An isoleucine in a loop of the target, a CopG family transcriptional regulator from Actinomycetes, offers a binder both a greasy side chain and an accessible backbone. The binder here is a nanobody. All structures and effects on binding are computed predictions, not measurements.

Target sequence: MVEQKKPGHRDRGRRRQLMSRVPDDQYAVYEAEAHKLGIPIGSYATMELAKLHKLPIPQYILDELKRAKERREAEAREAARDQIAGLDSLEGGRPLARSA

Starting nanobody: QVQLQESGGGLEQPGGSLRLSCATSGVSGFIFDMGWYRQAPGKQRELVATFLGSGRTKYADFVEGRFTISRDNAKNTVYLQMNGLRPEDTAVYYCHALIVEESTRQAEDYWGQGTQVTVSS

Backbone model:
């Protein structure tokens, strides 16, 4: 019989909620920064406070950043391949071919 | 081990241009910030321009549109194009990176050796 283990419900550790009200224009900046990083705004705030105070960034946030970075890199590789393929297809009306 | 390798400093005349380069290597973590600071004799080190972790750029007010930060992610290199140089831009310019080390999960500051920029008067 295979032992069942609960999936990583503790991968974020124990946390306390921190709430703050910020001016709308400042919130929009934080939201845009978090979106560019590909992480939730709450993770962004936690990370920036940790950086400011030289505290360890929670591992789950580093994991979020890593996944977001991998996603951006995959999208960049796909865009570069499409651009190169497009140049090959349009250059002189025929693709650049190589015998294998 | 993280290495920041700077180049491009030198002597220039007012109104002239220089392009600084900084290549990174040895990064095993996440680069949050990367850019340029400067320090003139008798003054504190101050931000010139940087990329933040999101990719947003930030410039000091004194740049006044004269400098442009750019990067080539394929080469892990950041550049500072300095146009309209003035004597008050004379300083040692430092490449800076804020990098999270995976082992400690802490963000640490890394600095290059500095490159001298001198603008004659």
């Amino acid at each position: 019989m295979v032992e069942q283990k609960k999936p990583g419900h503790r991968d974020r550790g124990r946390r306390r909620q921190l709430m703050s009200r910020v001016p709308d224009d400042q919130y929009a900046v934080y939201e845009a920064e978090a979106h560019k990083l590909g992480i939730p705004i709450g993770s962004y705030a936690t990370m920036e406070l940790a950086k400011l105070h030289k505290l360890p960034i929670p591992q789950y946030i580093l994991d979020e950043l890593k996944r977001a970075k991998e996603r951006r890199e995959a999208e960049a590789r796909e865009a570069a391949r499409d651009q190169i393929a497009g140049l090959d297809s349009l250059e002189g009306g025929r693709p650049l071919a190589r015998s294998a | 081990q993280v290495q920041l390798q700077e180049s491009g400093g030198g002597l220039e005349q007012p109104g002239g241009s220089l392009r600084l380069s900084c290549a990174t290597s040895g990064v095993s973590g996440f680069i949050f910030d990367m850019g340029w600071y400067r320090q003139a004799p008798g003054k504190q080190r101050e931000l010139v321009a940087t990329f933040l972790g999101s990719g947003r750029t930030k410039y000091a007010d004194f740049v006044e549109g004269r400098f442009t930060i750019s990067r080539d992610n394929a080469k892990n290199t950041v550049y500072l194009q300095m146009n309209g140089l003035r004597p008050e831009d004379t300083a040692v310019y430092y490449c800076h990176a804020l990098i999270v080390e995976e082992s400690t999960r802490q963000a640490e500051d890394y600095w290059g050796q500095g490159t001298q920029v001198t603008v004659s008067s």

Numbering runs sequentially along each chain, without an antibody scheme. That isoleucine is target Ile57, and its loop lies between helices carrying Met47 and Lys51 on one side and Leu62 and Leu65 on the other. Every substitution is made in the nanobody's running best, initially the starting design.

## Mutant 1

Problem: Is combining leucine 52 to lysine, glycine 53 to isoleucine and leucine 98 to glutamate predicted to strengthen or weaken binding?

Solution: It is predicted to strengthen it, and this mutant becomes the running best. In CDR2, Ile53 rests against target Leu37, which glycine only grazed, while position 52 has no lasting contact before or after. In CDR3, Glu98 turns a marginal contact with target Lys51 into a salt bridge. Added packing and charge pairing may both help, but their shares cannot be separated.

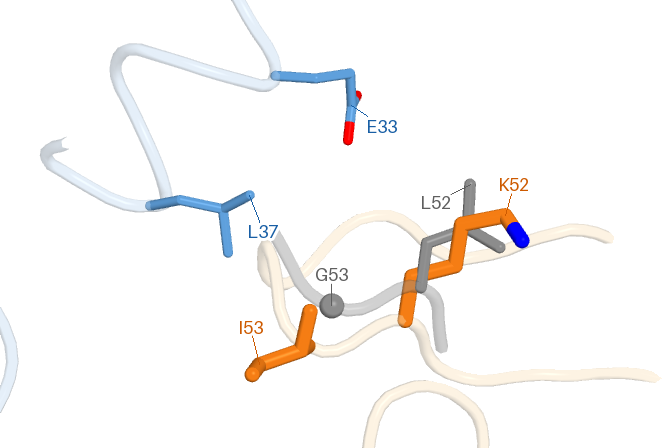
Glycine 53 to isoleucine and leucine 52 to lysine near target Glu33 and Leu37, with old side chains gray, new ones orange and target residues blue. Throughout, dashed lines are the polar contacts of just the one model drawn; the description keeps to bonds found in a majority of the models.

## Mutant 2

Problem: Classify predicted binding as increased, decreased or unchanged after phenylalanine 30 to histidine, threonine 104 to aspartate and arginine 105 to phenylalanine.

Solution: Greatly decreased. Phe30 in CDR1 lay against target Leu62, Leu65 and Lys66. In CDR3, Thr104 brushed target Pro56, while Arg105 covered target Pro56, Gln59 and Leu62 and hydrogen-bonded to the Ile57 backbone through both its backbone and its side chain. The mutant has no reliably modelled position on the target, so the cause stays open.

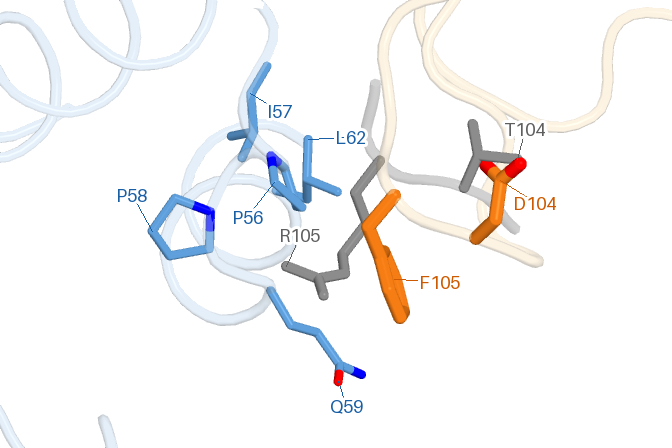
Arginine 105 to phenylalanine and threonine 104 to aspartate beside target Pro56, Ile57 and Leu62.

## Mutant 3

Problem: Is glutamate 102 to arginine, in CDR3, worth making?

Solution: Probably not; binding is predicted to fall. Glutamate only skims target Gln59, and arginine finds no stable partner. Elsewhere, binder Phe30 loses target Leu65 and binder Ile53 loses target Leu37. The effect seems indirect, perhaps because added positive charge suits this lysine-rich site poorly.

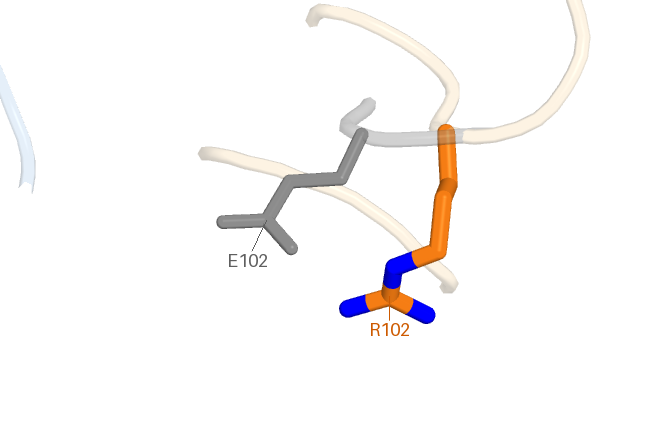
Glutamate 102 to arginine, with no target residue near enough to draw.

## Mutant 4

Problem: Would you expect arginine 105 to leucine to help the binder engage the target?

Solution: No, it should hinder engagement. Leucine keeps the backbone pairing with target Ile57 and still touches Pro56 and Gln59, but gives up Leu62 and the side-chain hydrogen bond. This spot appears to suit a longer side chain with a polar tip.

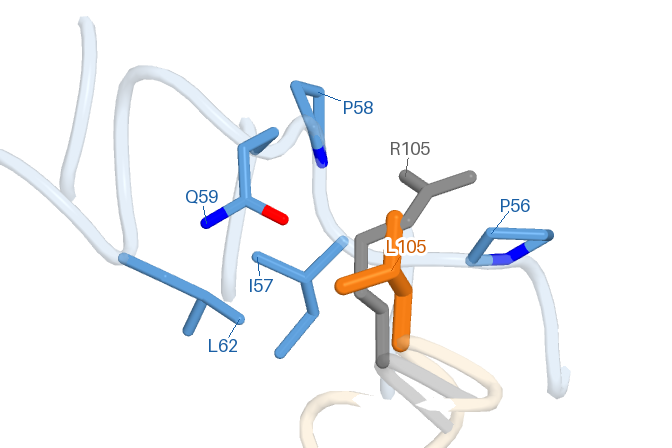
Arginine 105 to leucine beside target Pro56, Ile57, Gln59 and Leu62.

## Mutant 5

Problem: Is phenylalanine 30 to leucine predicted to strengthen or weaken binding?

Solution: It is predicted to strengthen it, giving a new running best. Leucine stays against target Leu65 and Lys66, though it misses Leu62 in this model. Binder Ile53 and Ser54 give up target Leu37 and gain backbone hydrogen bonds to target Arg72. The smaller hydrophobic side chain may let the neighbouring CDR2 settle more favorably.

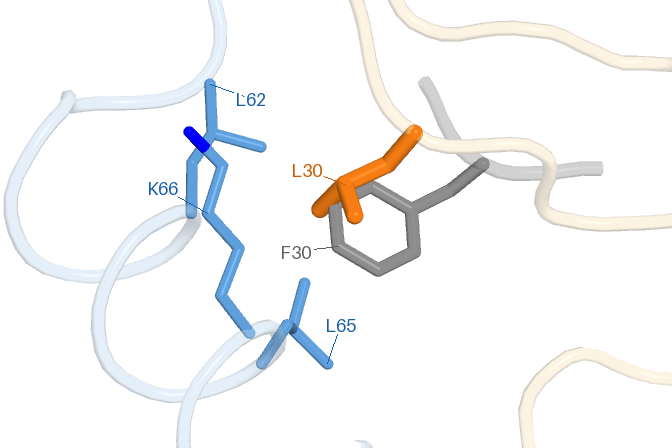
Phenylalanine 30 to leucine beside target Leu62, Leu65 and Lys66.

## Mutant 6

Problem: Classify the predicted effect on binding of glutamine 106 to isoleucine, in CDR3.

Solution: Increased, and the substitution joins the running best. Glutamine touched target Pro56 and hydrogen-bonded to the backbone of target Lys54. Isoleucine forfeits that bond but nestles against both residues. A proline ring and a lysine's carbon stem offer nonpolar surface, which probably rewards packing more than an exposed hydrogen bond.

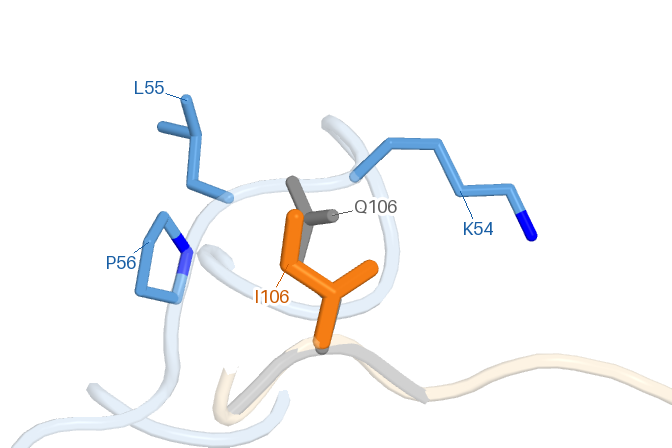
Glutamine 106 to isoleucine beside target Lys54, Leu55 and Pro56.

## Mutant 7

Problem: Are phenylalanine 32 to proline, glutamate 98 to aspartate and arginine 105 to tyrosine worth making together?

Solution: Probably not; binding is predicted to fall sharply. Phe32 in CDR1 covered target Met47, Lys51 and Leu65, whereas proline holds no lasting contact. Asp98 pairs with target Lys54 instead of Lys51, and Tyr105 keeps arginine's packing without its side-chain hydrogen bond. The binder shifts, and CDR2 releases target Arg72. Losing the Phe32 ring is a plausible cause, but it is not tested alone.

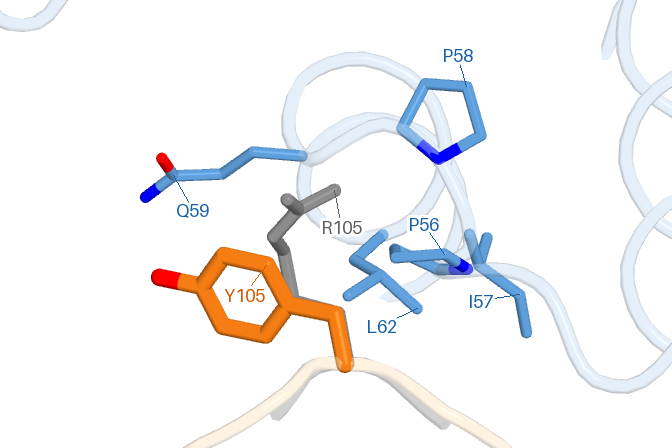
Arginine 105 to tyrosine beside target Pro56, Ile57, Gln59 and Leu62.

## Mutant 8

Problem: Would you expect arginine 105 to lysine to help engagement?

Solution: No, predicted engagement seems unaffected, so arginine stays. Lysine preserves the backbone pairing and the contacts with target Pro56, Gln59 and Leu62, while its tip bonds to Gln59 instead of the Ile57 backbone. Long, positively charged side chains seem interchangeable here.

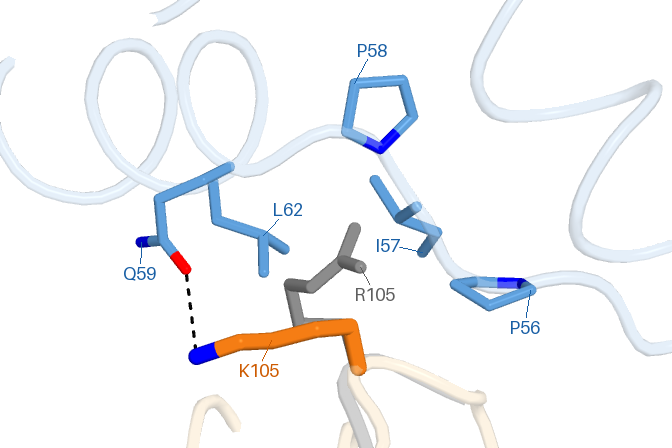
Arginine 105 to lysine beside target Ile57, Gln59 and Leu62.

## Mutant 9

Problem: Is combining isoleucine 53 to aspartate, serine 54 to aspartate and valine 100 to tryptophan predicted to strengthen or weaken binding?

Solution: It is predicted to weaken it greatly. Asp53 adds salt bridges to target Lys69 and Arg72, but Asp54 loses serine's contact with target Leu37 and backbone bond to Arg72. In CDR3, Trp100 extends valine's contacts with target Ile57 and Leu62 to Met47 and Lys51, while binder Phe32 and Ala107 lose that lysine. Crowding, or the cost of taking two carboxylates out of water, may outweigh the new contacts.

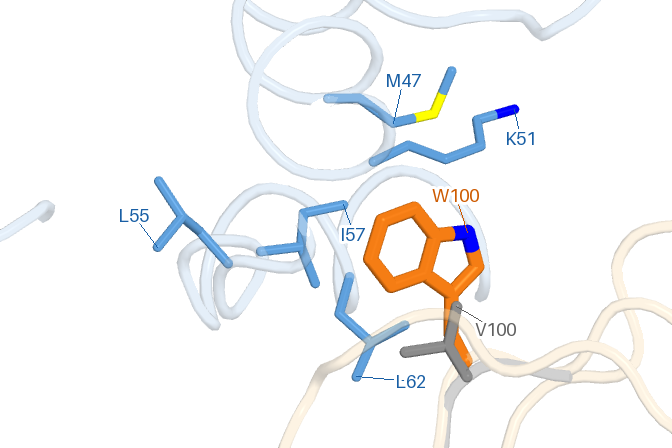
Valine 100 to tryptophan among target Met47, Lys51, Ile57 and Leu62.

## Mutant 10

Problem: Classify predicted binding after isoleucine 53 to glycine, glutamate 98 to leucine and arginine 105 to glutamine.

Solution: Decreased. The first two substitutions restore starting residues, and both the CDR2 bonds to target Arg72 and the salt bridge to target Lys51 disappear. Gln105 keeps both hydrogen bonds to target Ile57 but loses Gln59. Any of these losses could contribute.

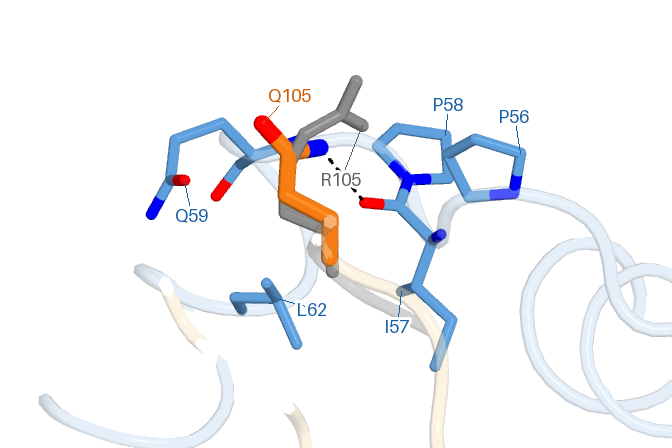
Arginine 105 to glutamine beside target Pro56, Ile57, Gln59 and Leu62.

## Mutant 11

Problem: Is isoleucine 53 to tyrosine worth making?

Solution: Not for binding; little change is expected, and isoleucine stays. Tyrosine retains the backbone bond to target Arg72, lies against Leu37, Leu65 and Lys69, and hydrogen-bonds to the Leu65 backbone. The ring fits, but the contacts do not explain why it brings no gain.

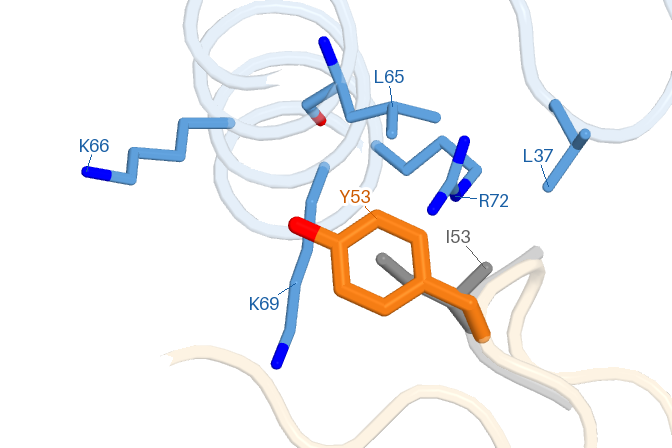
Isoleucine 53 to tyrosine among target Leu37, Leu65, Lys69 and Arg72.

## Mutant 12

Problem: Would you expect serine 54 to histidine to help engagement?

Solution: No, it should make little difference, so serine stays. Both residues touch target Lys36 and Leu37 and bond to Arg72 through their backbone, an interaction that needs no particular side chain.

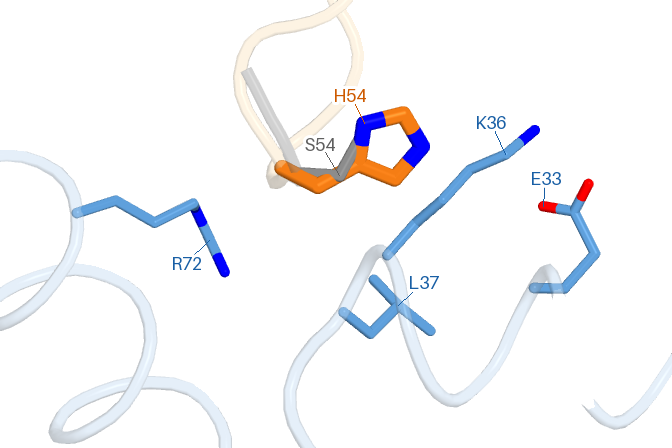
Serine 54 to histidine beside target Lys36, Leu37 and Arg72.

## Mutant 13

Problem: Is serine 54 to tyrosine predicted to strengthen or weaken binding?

Solution: Neither; predicted binding stays about the same, and serine is kept. Tyrosine still touches target Lys36 and Leu37, and rests against Arg72 in place of the backbone bond. The new packing may offset the lost bond.

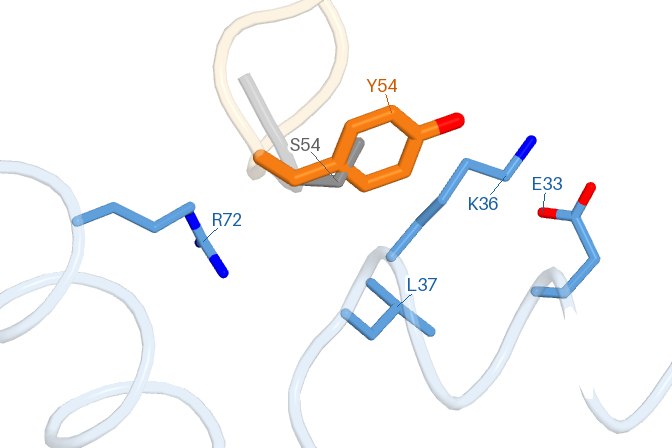
Serine 54 to tyrosine beside target Lys36, Leu37 and Arg72.

## Mutant 14

Problem: Classify predicted binding after leucine 30 to isoleucine, glycine 55 to valine and arginine 105 to glycine.

Solution: Greatly decreased. Leu30 reaches target Leu62, Leu65 and Lys66 in the running best, but Ile30 touches only Leu62. Val55 loses glycine's faint contact with target Arg72, and the neighbouring CDR2 bonds to it vanish. Gly105 keeps only the backbone pairing with target Ile57. The loss is probably spread across these three loops.

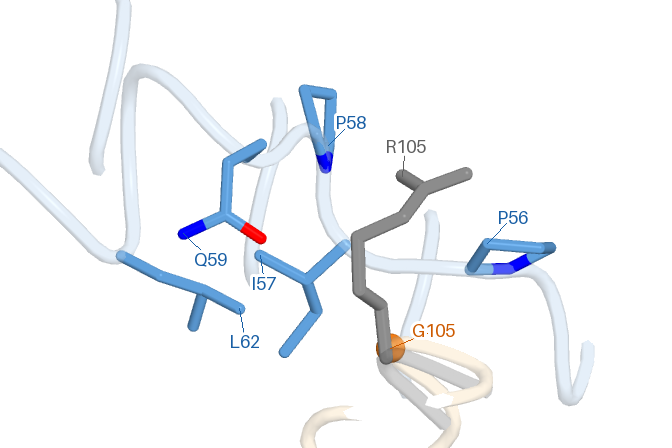
Arginine 105 to glycine beside target Pro56, Ile57, Gln59 and Leu62.

## Mutant 15

Problem: Are serine 54 to tyrosine, valine 100 to tryptophan and arginine 105 to methionine worth making together?

Solution: Probably not; a large drop in binding is predicted. Tyr54 moves toward target Leu65 and Lys69, and Trp100 touches the same target residues as valine. Met105 picks up target Pro58 but loses Leu62 and the side-chain hydrogen bond, as leucine did. Since Tyr54 alone is tolerated, suspicion falls on the other two substitutions or on the combination.

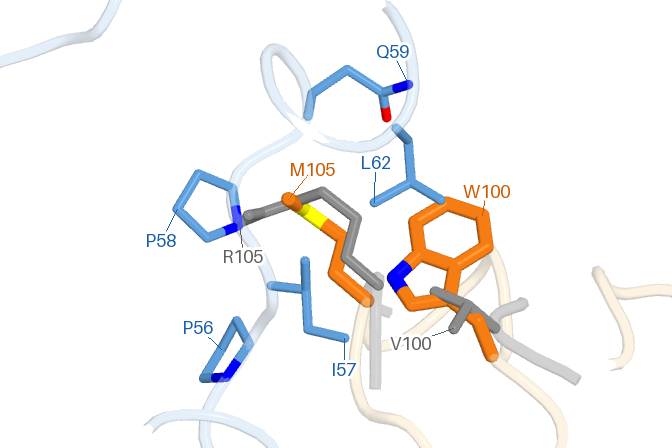
Arginine 105 to methionine and valine 100 to tryptophan near target Ile57, Pro58 and Leu62.

## Mutant 16

Problem: Would you expect isoleucine 53 to glutamate to help engagement?

Solution: No, it should hinder engagement. Glutamate keeps the backbone bond to target Arg72, adds a salt bridge to it and touches Leu37. However, binder Ser54 loses its own bond to Arg72, and binder Ala107 leaves target Lys51. As the mutant containing Asp53 also suggests, an acid here may cost more than its charge pairing returns.

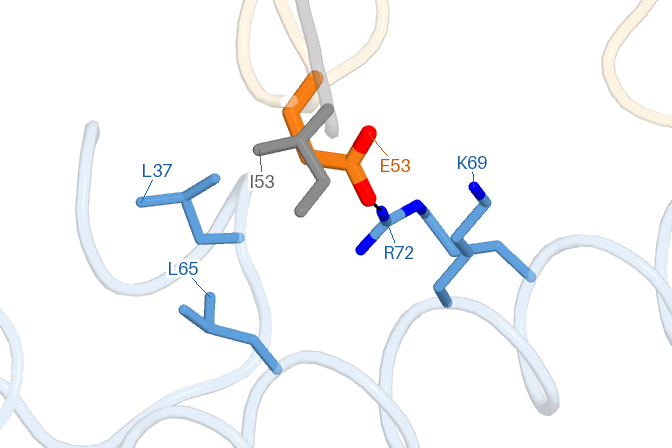
Isoleucine 53 to glutamate among target Leu37, Lys69 and Arg72.

## What the target wants

The overall best is mutant 6, predicted to bind far better than the starting design. It carries phenylalanine 30 to leucine, leucine 52 to lysine, glycine 53 to isoleucine, leucine 98 to glutamate and glutamine 106 to isoleucine.

Final nanobody: QVQLQESGGGLEQPGGSLRLSCATSGVSGLIFDMGWYRQAPGKQRELVATFKISGRTKYADFVEGRFTISRDNAKNTVYLQMNGLRPEDTAVYYCHAEIVEESTRIAEDYWGQGTQVTVSS

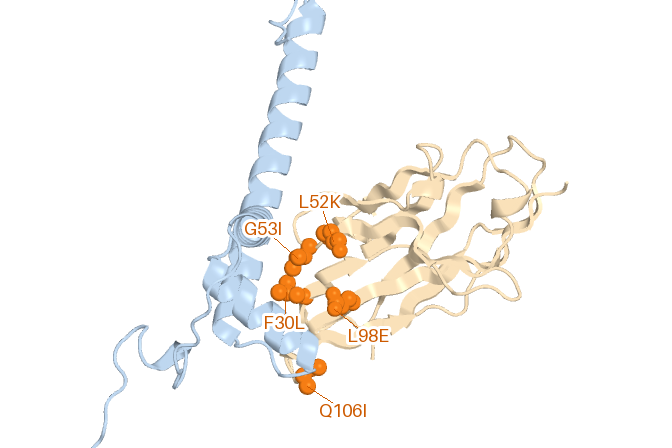
The final complex, with the target pale blue, the binder pale orange and side chains that differ from the start as orange spheres.

The predictions favor hydrophobic binder side chains of moderate size: Leu30 against target Leu62, Leu65 and Lys66, and Ile106 against target Lys54 and Pro56. The best design also keeps Phe32 on target Met47, Lys51 and Leu65, Val100 on target Ile57 and Leu62, and Glu98 paired with target Lys51, though none of these is tested alone.

Binder position 105 pairs its backbone with target Ile57 and does best with arginine or lysine, long enough to reach Leu62 and able to donate a hydrogen bond. Binder positions 53 and 54 hold target Arg72 through their backbones and accept uncharged rings without predicted gain.

The predictions argue against leucine at binder position 105, arginine at 102 and glutamate at 53. With less certainty, since they appear only in combinations, they also discourage proline at 32, tryptophan at 100 and aspartates at 53 and 54.